User: The target is an excisionase family DNA-binding protein from Nonomuraea, or possibly one domain of it, and the binder is a nanobody.
Target sequence: MTIEKLGDKLFATVPEVSRILRADERTIRKAIGEGQIPATKVGAIHRVPVAWLRGQALLNAPDIEVEVISSAA
Starting nanobody: QVQLQESGGGLVQAGGSLRLSCAASGSDVSSGIMTWYRQAPGKQREWVATMLVSGLVFYASSVEGRFTLSRDNAKNTVYLQMNSLKPEDTAVYYCNLDDRYGDYWGQGTQVTVSS
Where on the target does the nanobody sit, and how do we know?

Reply: It sits across two helices and the loops beside them. Nothing here is measured: the structures are modelled, and every verdict on binding comes from a computed judgement of the interface. In the starting model, the target's Arg22 is a hub. The binder's framework Tyr37 hydrogen-bonds to it, Trp47 hydrogen-bonds to its backbone, and Asp98 and Asp103 in CDR3 form salt bridges with it. Framework Glu64 pairs with the target's Lys30. CDR2 supplies much of the rest: Thr50 hydrogen-bonds to the backbone of Leu21 and Arg22, Leu52 to Ser54 meet Gln56, and Phe58 lies against Thr27, Ala31 and Ile37.

User: Quick sanity check on Gly32Arg in CDR1 with Leu52Thr in CDR2: predicted gain, loss, or wash?

Reply: Predicted gain, and both swaps carry forward. Leu52 touches the target's Leu21 and Gln56; Thr52 gives up Leu21 but hydrogen-bonds to Gln56. A polar side chain plausibly suits that polar neighbor. Arg32 finds no lasting contact, so its share is unclear. Nearby, the binder's Leu56 shifts from Gln36 to Trp52.

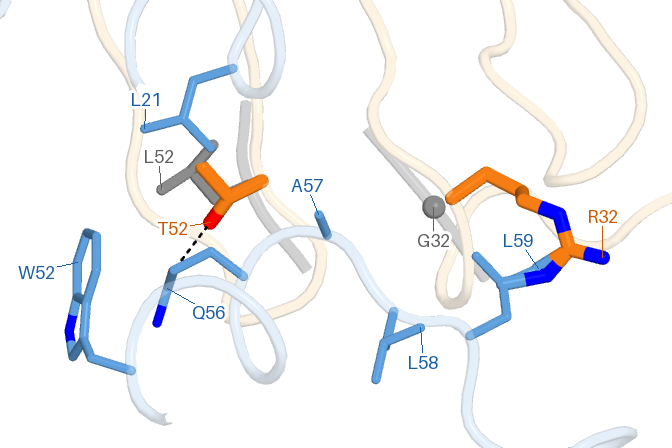
Gly32Arg and Leu52Thr near the target's Leu21, Trp52 and Gln56, with old side chains gray, new ones orange and target residues blue. These views use one predicted model apiece and draw its polar contacts as dashes; only those that persist from model to model count as bonds in the text.

User: Could you be kind and say whether, after Thr35Glu in CDR1 and Asn96Trp in CDR3, the binder is predicted to attach better than before?

Reply: No, it is predicted to attach far less well, so the running best stands. Thr35 rests against the target's Arg22, and Asn96 only grazes it. With both replaced, the model no longer settles on a reliable interface. Both newcomers are larger, and crowding is a possible cause, but the pair can't be separated.

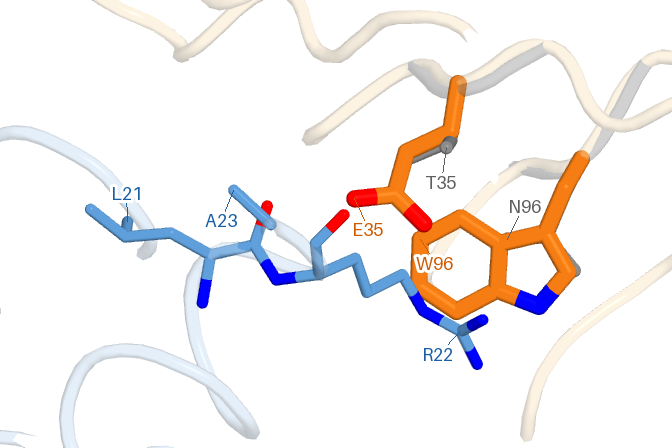
Thr35Glu and Asn96Trp, laid onto the earlier design's pose, near the target's Leu21, Arg22 and Ala23.

User: Is Arg32Gly with Thr52Leu and Val53Pro something I'd regret ordering, binding-wise?

Reply: Probably; binding is predicted to get worse, and none of the three is kept. The first two undo earlier swaps. Leu52 regains Leu21 but loses the hydrogen bond to Gln56. Val53 shares a backbone-to-backbone hydrogen bond with Gln56 that Pro53 lacks, plausibly because proline's ring limits its backbone. Ser54 picks up such a bond instead, which evidently isn't enough in the prediction.

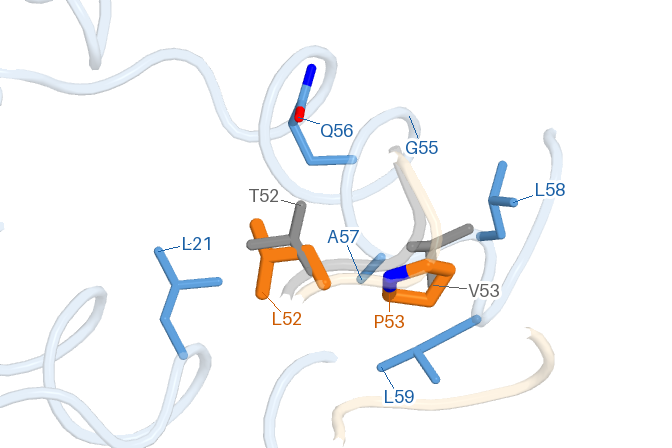
Thr52Leu and Val53Pro near the target's Leu21, Gln56 and Ala57.

User: How would Leu56Tyr with Phe58Ser, both in CDR2, change the binder's predicted engagement with the target?

Reply: It is predicted to weaken engagement severely, so neither is adopted. Leu56 covers the target's Trp52, while Phe58 fills a largely greasy patch of Leu21, Thr27, Ala31 and Ile37. After the swaps, no dependable interface is modelled. Small, polar serine probably can't fill the space phenylalanine leaves, though Tyr56 may share the blame.

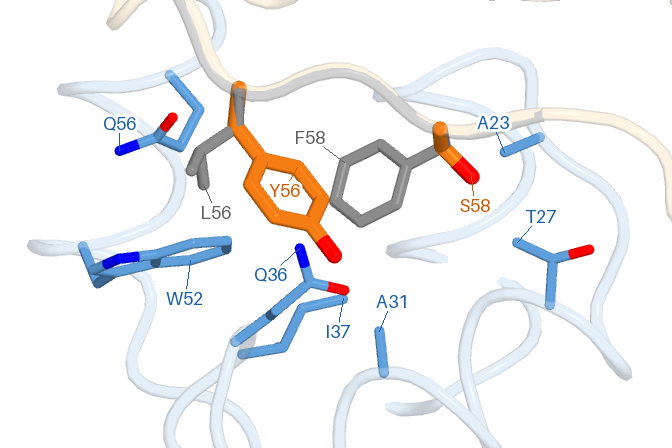
Leu56Tyr and Phe58Ser, laid onto the earlier design's pose, near the target's Thr27, Ala31, Ile37 and Trp52.

User: Quick sanity check on Arg32Lys, Thr52Lys and Val57Leu: predicted gain, loss, or wash?

Reply: Predicted loss, and a large one; the running best is unchanged. Arg32 has no steady contact to lose and Val57 only brushes Gln36, but Thr52 both touches and hydrogen-bonds to Gln56. The variant has no trustworthy modelled interface. Lysine's length and charge may be a poor replacement for compact threonine, though three swaps at once leave that open.

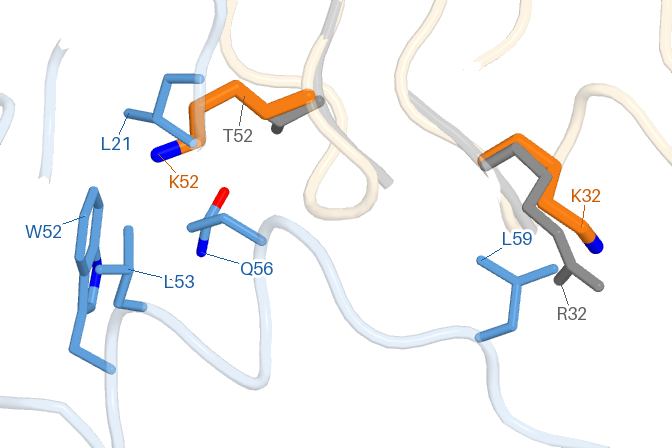
Arg32Lys and Thr52Lys, laid onto the earlier design's pose, near the target's Leu21, Gln56 and Leu59.

User: Could you be kind and say whether, after Ile33Leu in CDR1 and Ser54Lys in CDR2, the binder is predicted to attach better than before?

Reply: Yes, it is predicted to attach better, and both swaps join the running best. Ile33 touches the target's Leu21 and Ala57; Leu33 keeps Leu21 and exchanges Ala57 for Arg22. Ser54's hydrogen bond to Gln56 gives way to Lys54 lying along Gly55 and Gln56. The contacts don't show which swap matters more.

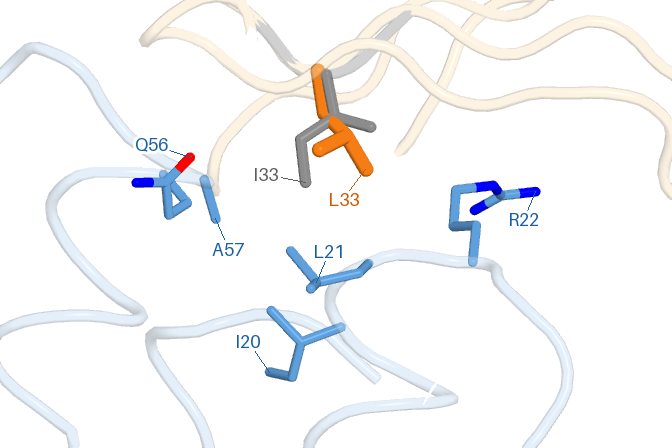
Ile33Leu near the target's Leu21, Arg22 and Ala57.

User: Is Asp28Ser in CDR1 with Val53Lys in CDR2 something I'd regret ordering, binding-wise?

Reply: Not really; predicted binding is about unchanged, so the running best stays as it is. Residue 28 has no steady contact either way. Lys53 keeps the backbone pairing with Gln56 and adds a side-chain hydrogen bond to the backbone of the target's Arg54, but gives up Ala57, Leu58 and Leu59. The new polar contact may offset the lost greasy ones.

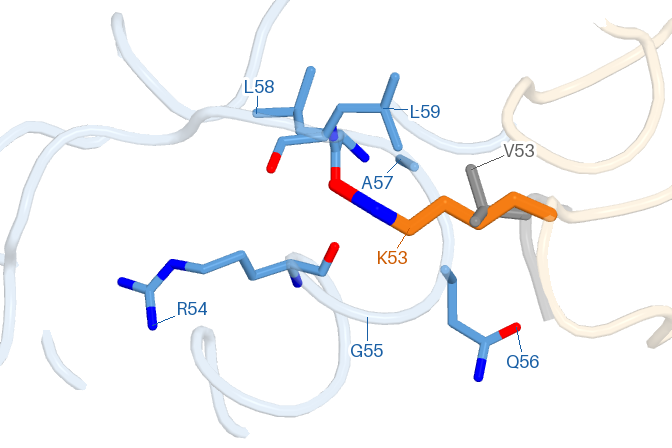
Val53Lys near the target's Arg54, Gln56, Ala57 and Leu58.

User: How would Thr35Ile with Phe58Tyr change the binder's predicted engagement with the target?

Reply: It is predicted to weaken engagement greatly, and neither swap is kept. Yet the contacts change little: Ile35 still touches Arg22, and Tyr58 loses only Leu21 from phenylalanine's set. Tyrosine's added polar group may sit badly in that greasy patch, but the contacts alone don't explain so large a drop.

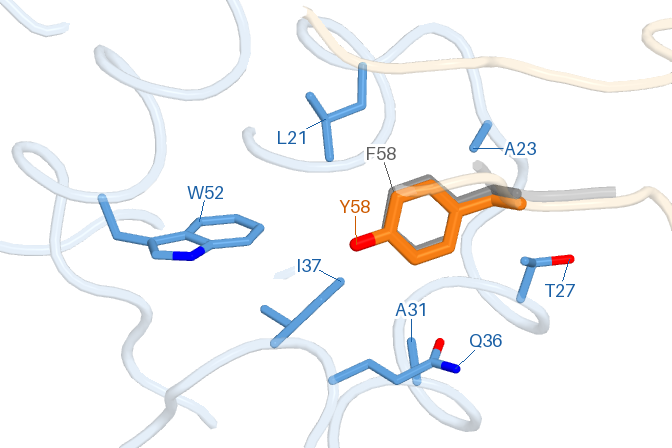
Phe58Tyr near the target's Leu21, Thr27, Ala31 and Ile37.

User: Quick sanity check on Thr35Glu with Leu56His: predicted gain, loss, or wash?

Reply: Predicted loss, again large, with nothing carried forward. Thr35's contact with Arg22 and Leu56's with Trp52 both belong to an interface the model can no longer place with confidence. Histidine is more polar than leucine, a plausible handicap against Trp52, but Glu35 could equally be responsible.

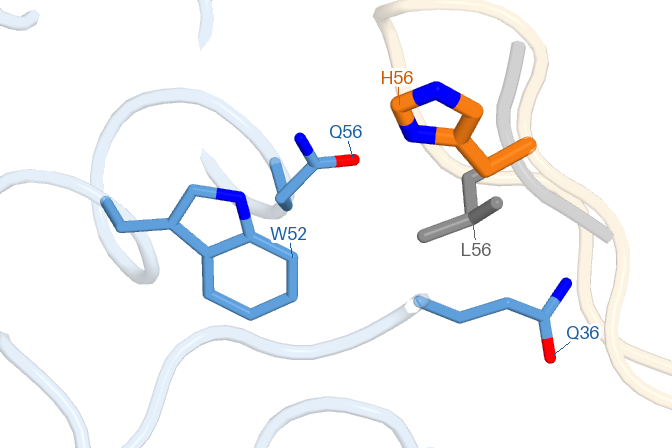
Leu56His, laid onto the earlier design's pose, near the target's Gln36, Trp52 and Gln56.

User: Could you be kind and say whether, after Ser31Asn in CDR1 and Thr50Ile in CDR2, the binder is predicted to attach better than before?

Reply: No, it is predicted to attach much less well, and the running best holds. Ser31 touches the target's Leu59, and Thr50's side chain hydrogen-bonds to the backbone of Leu21 and Arg22. The variant yields no convincing interface. Isoleucine's side chain can't hydrogen-bond, a likely part of the trouble, though Asn31 isn't cleared.

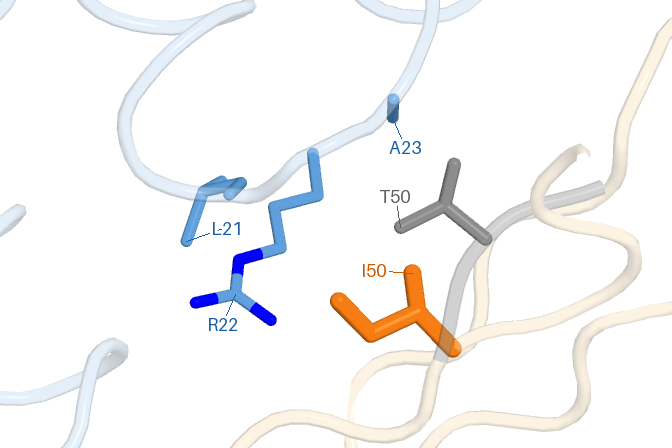
Thr50Ile near the target's Leu21, Arg22 and Ala23.

User: Is Val53Lys with Phe58Leu and Asp99Glu, the last in CDR3, something I'd regret ordering, binding-wise?

Reply: No, it is predicted to improve binding, and all three swaps carry forward. Lys53 keeps its backbone pairing with Gln56. Leu58 touches Ala23 and Thr27, fewer residues than phenylalanine did, while Glu99 just reaches the target's Leu58. Arg32 now rests on that same target leucine, and the binder's Leu56 spans Gln36 and Trp52. Lys53 looked neutral beside Asp28Ser, so the gain may owe more to its partners, but no variant isolates them.

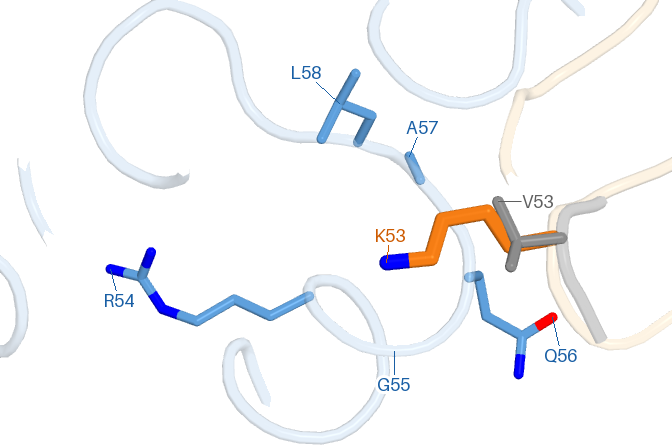
Val53Lys, with the old binder laid onto the new pose, near the target's Arg54, Gln56 and Ala57.

User: How would Asp28Ser with Leu56Met change the binder's predicted engagement with the target?

Reply: It is predicted to leave engagement about unchanged, so the running best keeps Asp28 and Leu56. Ser28 makes no steady contact, just like Asp28. Met56 holds on to Gln36 and Trp52 and adds Ile37. Methionine is also greasy and similar in size, which probably explains why it substitutes well.

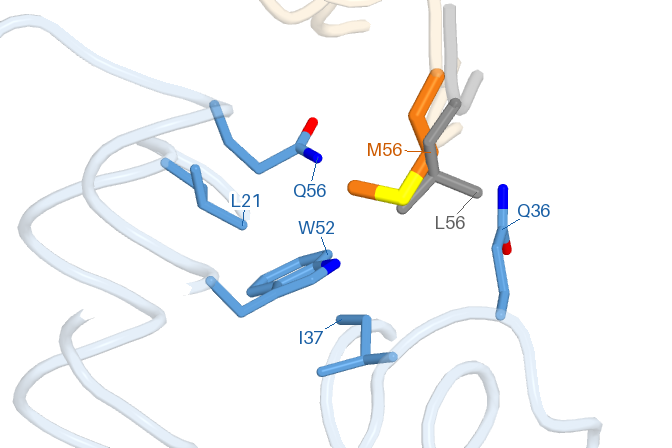
Leu56Met near the target's Gln36, Ile37 and Trp52.

User: Quick sanity check on Thr35Glu with Tyr101Trp in CDR3: predicted gain, loss, or wash?

Reply: Predicted loss, a large one, and the running best is untouched. Thr35 sits against Arg22, whereas Tyr101 only skims Ala61. The modelled interface loses its certainty once more. Glu35 has now appeared in three such failures with three different partners, which makes it the likelier culprit, though never tested alone.

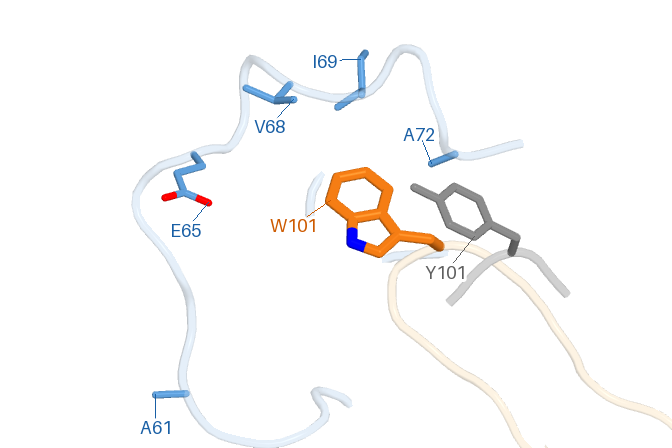
Tyr101Trp near the target's Ala61, Glu65 and Ile69.

User: Could you be kind and say whether, after Thr52Leu and Leu58Phe, the binder is predicted to attach better than before?

Reply: No, it is predicted to attach far less well, so Thr52 and Leu58 stay. These swaps restore the starting residues. Leu52 gains Leu21 and Trp52 but loses the hydrogen bond to Gln56; Phe58 recovers Ala31 and Ile37 but loses Ala23. Tyr59's backbone hydrogen bond to Thr27 also vanishes, as does the binder's Leu56 contact with Trp52. Bulkier Phe58 may disturb its neighbors here.

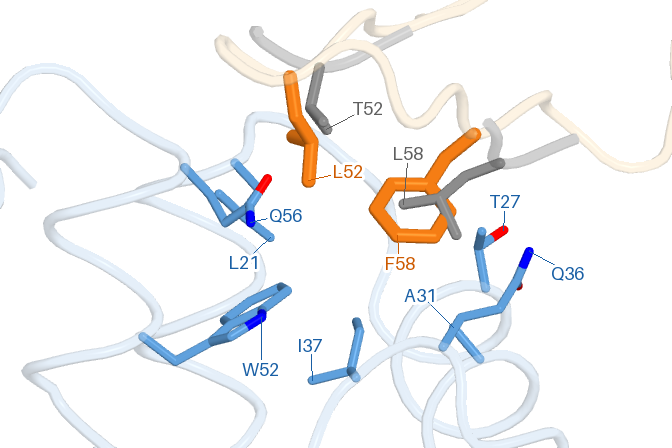
Thr52Leu and Leu58Phe near the target's Leu21, Thr27, Trp52 and Gln56.

User: Is Leu56Ile with Leu58Tyr something I'd regret ordering, binding-wise?

Reply: Probably; binding is predicted to get far worse, and neither is kept. Leu56 covers Gln36 and Trp52, and Leu58 meets Ala23 and Thr27, but the variant gives no interface to rely on. Tyr58 brings bulk and polarity where leucine fits, a plausible cause. Ile56 stays greasy, so if it contributes, shape would be the issue.

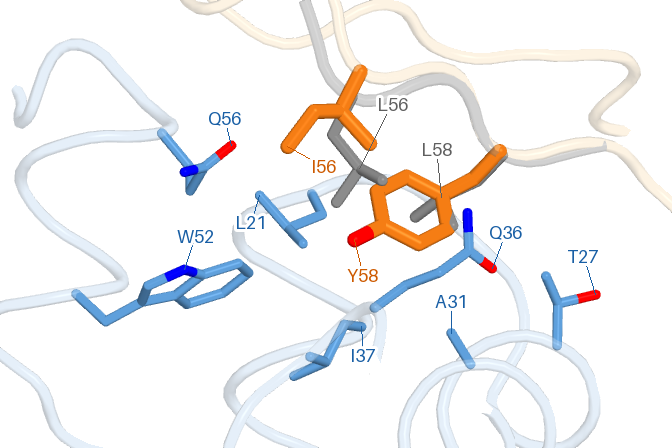
Leu56Ile and Leu58Tyr, laid onto the earlier design's pose, near the target's Thr27, Gln36 and Trp52.

User: How would Thr50Gln with Lys54Leu and Tyr101Asp change the binder's predicted engagement with the target?

Reply: It is predicted to weaken engagement drastically, leaving the running best in place. Thr50 hydrogen-bonds to the backbone of Leu21, Lys54 lies on Gly55, and Tyr101 skims Ala61; afterwards no firm interface is modelled. Glutamine can still hydrogen-bond, so if position 50 is at fault, its greater size may be the reason.

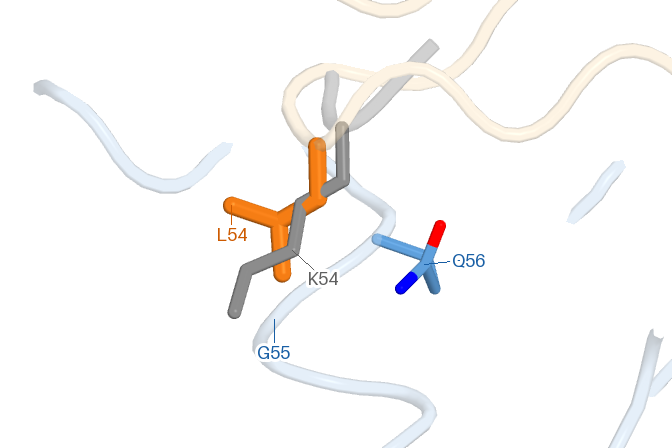
Lys54Leu near the target's Gly55 and Gln56.

User: Quick sanity check on Asp28Ser with Lys54Ser: predicted gain, loss, or wash?

Reply: Predicted wash, so the running best keeps Asp28 and Lys54. Ser54 exchanges lysine's contact with Gly55 for a hydrogen bond to Gln56, while Arg100 loses Ala61. One polar contact probably makes up for another.

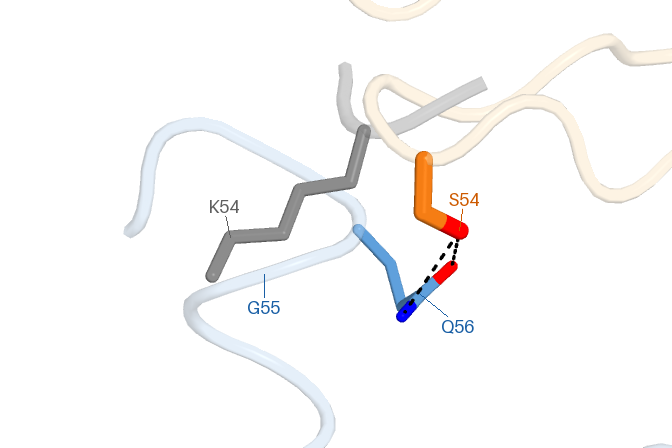
Lys54Ser near the target's Gly55 and Gln56.

User: Which design comes out best overall?

Reply: The one completed by Val53Lys, Phe58Leu and Asp99Glu, on top of Gly32Arg, Leu52Thr, Ile33Leu and Ser54Lys. It is predicted to bind far better than the start, through a confidently modelled interface.
Best design: QVQLQESGGGLVQAGGSLRLSCAASGSDVSSRLMTWYRQAPGKQREWVATMTKKGLVLYASSVEGRFTLSRDNAKNTVYLQMNSLKPEDTAVYYCNLDERYGDYWGQGTQVTVSS

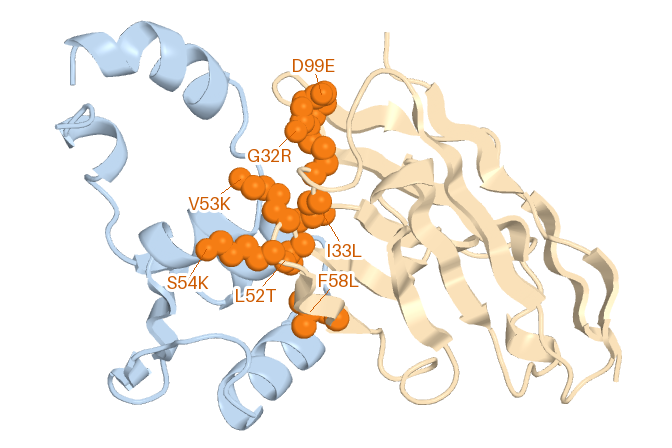
The whole final complex, target pale blue and binder pale orange, with side chains that differ from the start as orange spheres.

User: So what does this target want from a binder?

Reply: The predictions favor holding Arg22 from several sides: acids at 98 and 103, Tyr37, and Trp47 on its backbone, with Glu64 pairing with Lys30. None of these five was varied, so their importance is inferred from contacts alone.

At 35 and 50, they favor keeping compact threonine. Glutamate and isoleucine at 35, and isoleucine and glutamine at 50, appear only in variants predicted to be far worse, always with partners. At 52, threonine facing Gln56 beats leucine or lysine in every combination tried, again never alone.

Position 56 wants a flexible greasy side chain over Trp52: leucine or methionine, while tyrosine, histidine and isoleucine all appear in failures. Position 58 favors leucine in the final setting; phenylalanine served earlier designs, but serine and tyrosine did poorly in company. Leucine at 33 came with a predicted gain shared with Lys54.

Positions 53 and 54 are more forgiving. Lysine replaces valine at 53 or serine at 54 at little predicted cost, but proline at 53 is best avoided, since it loses the backbone pairing with Gln56. Residue 28 makes no steady contact, and changing it to serine seems harmless.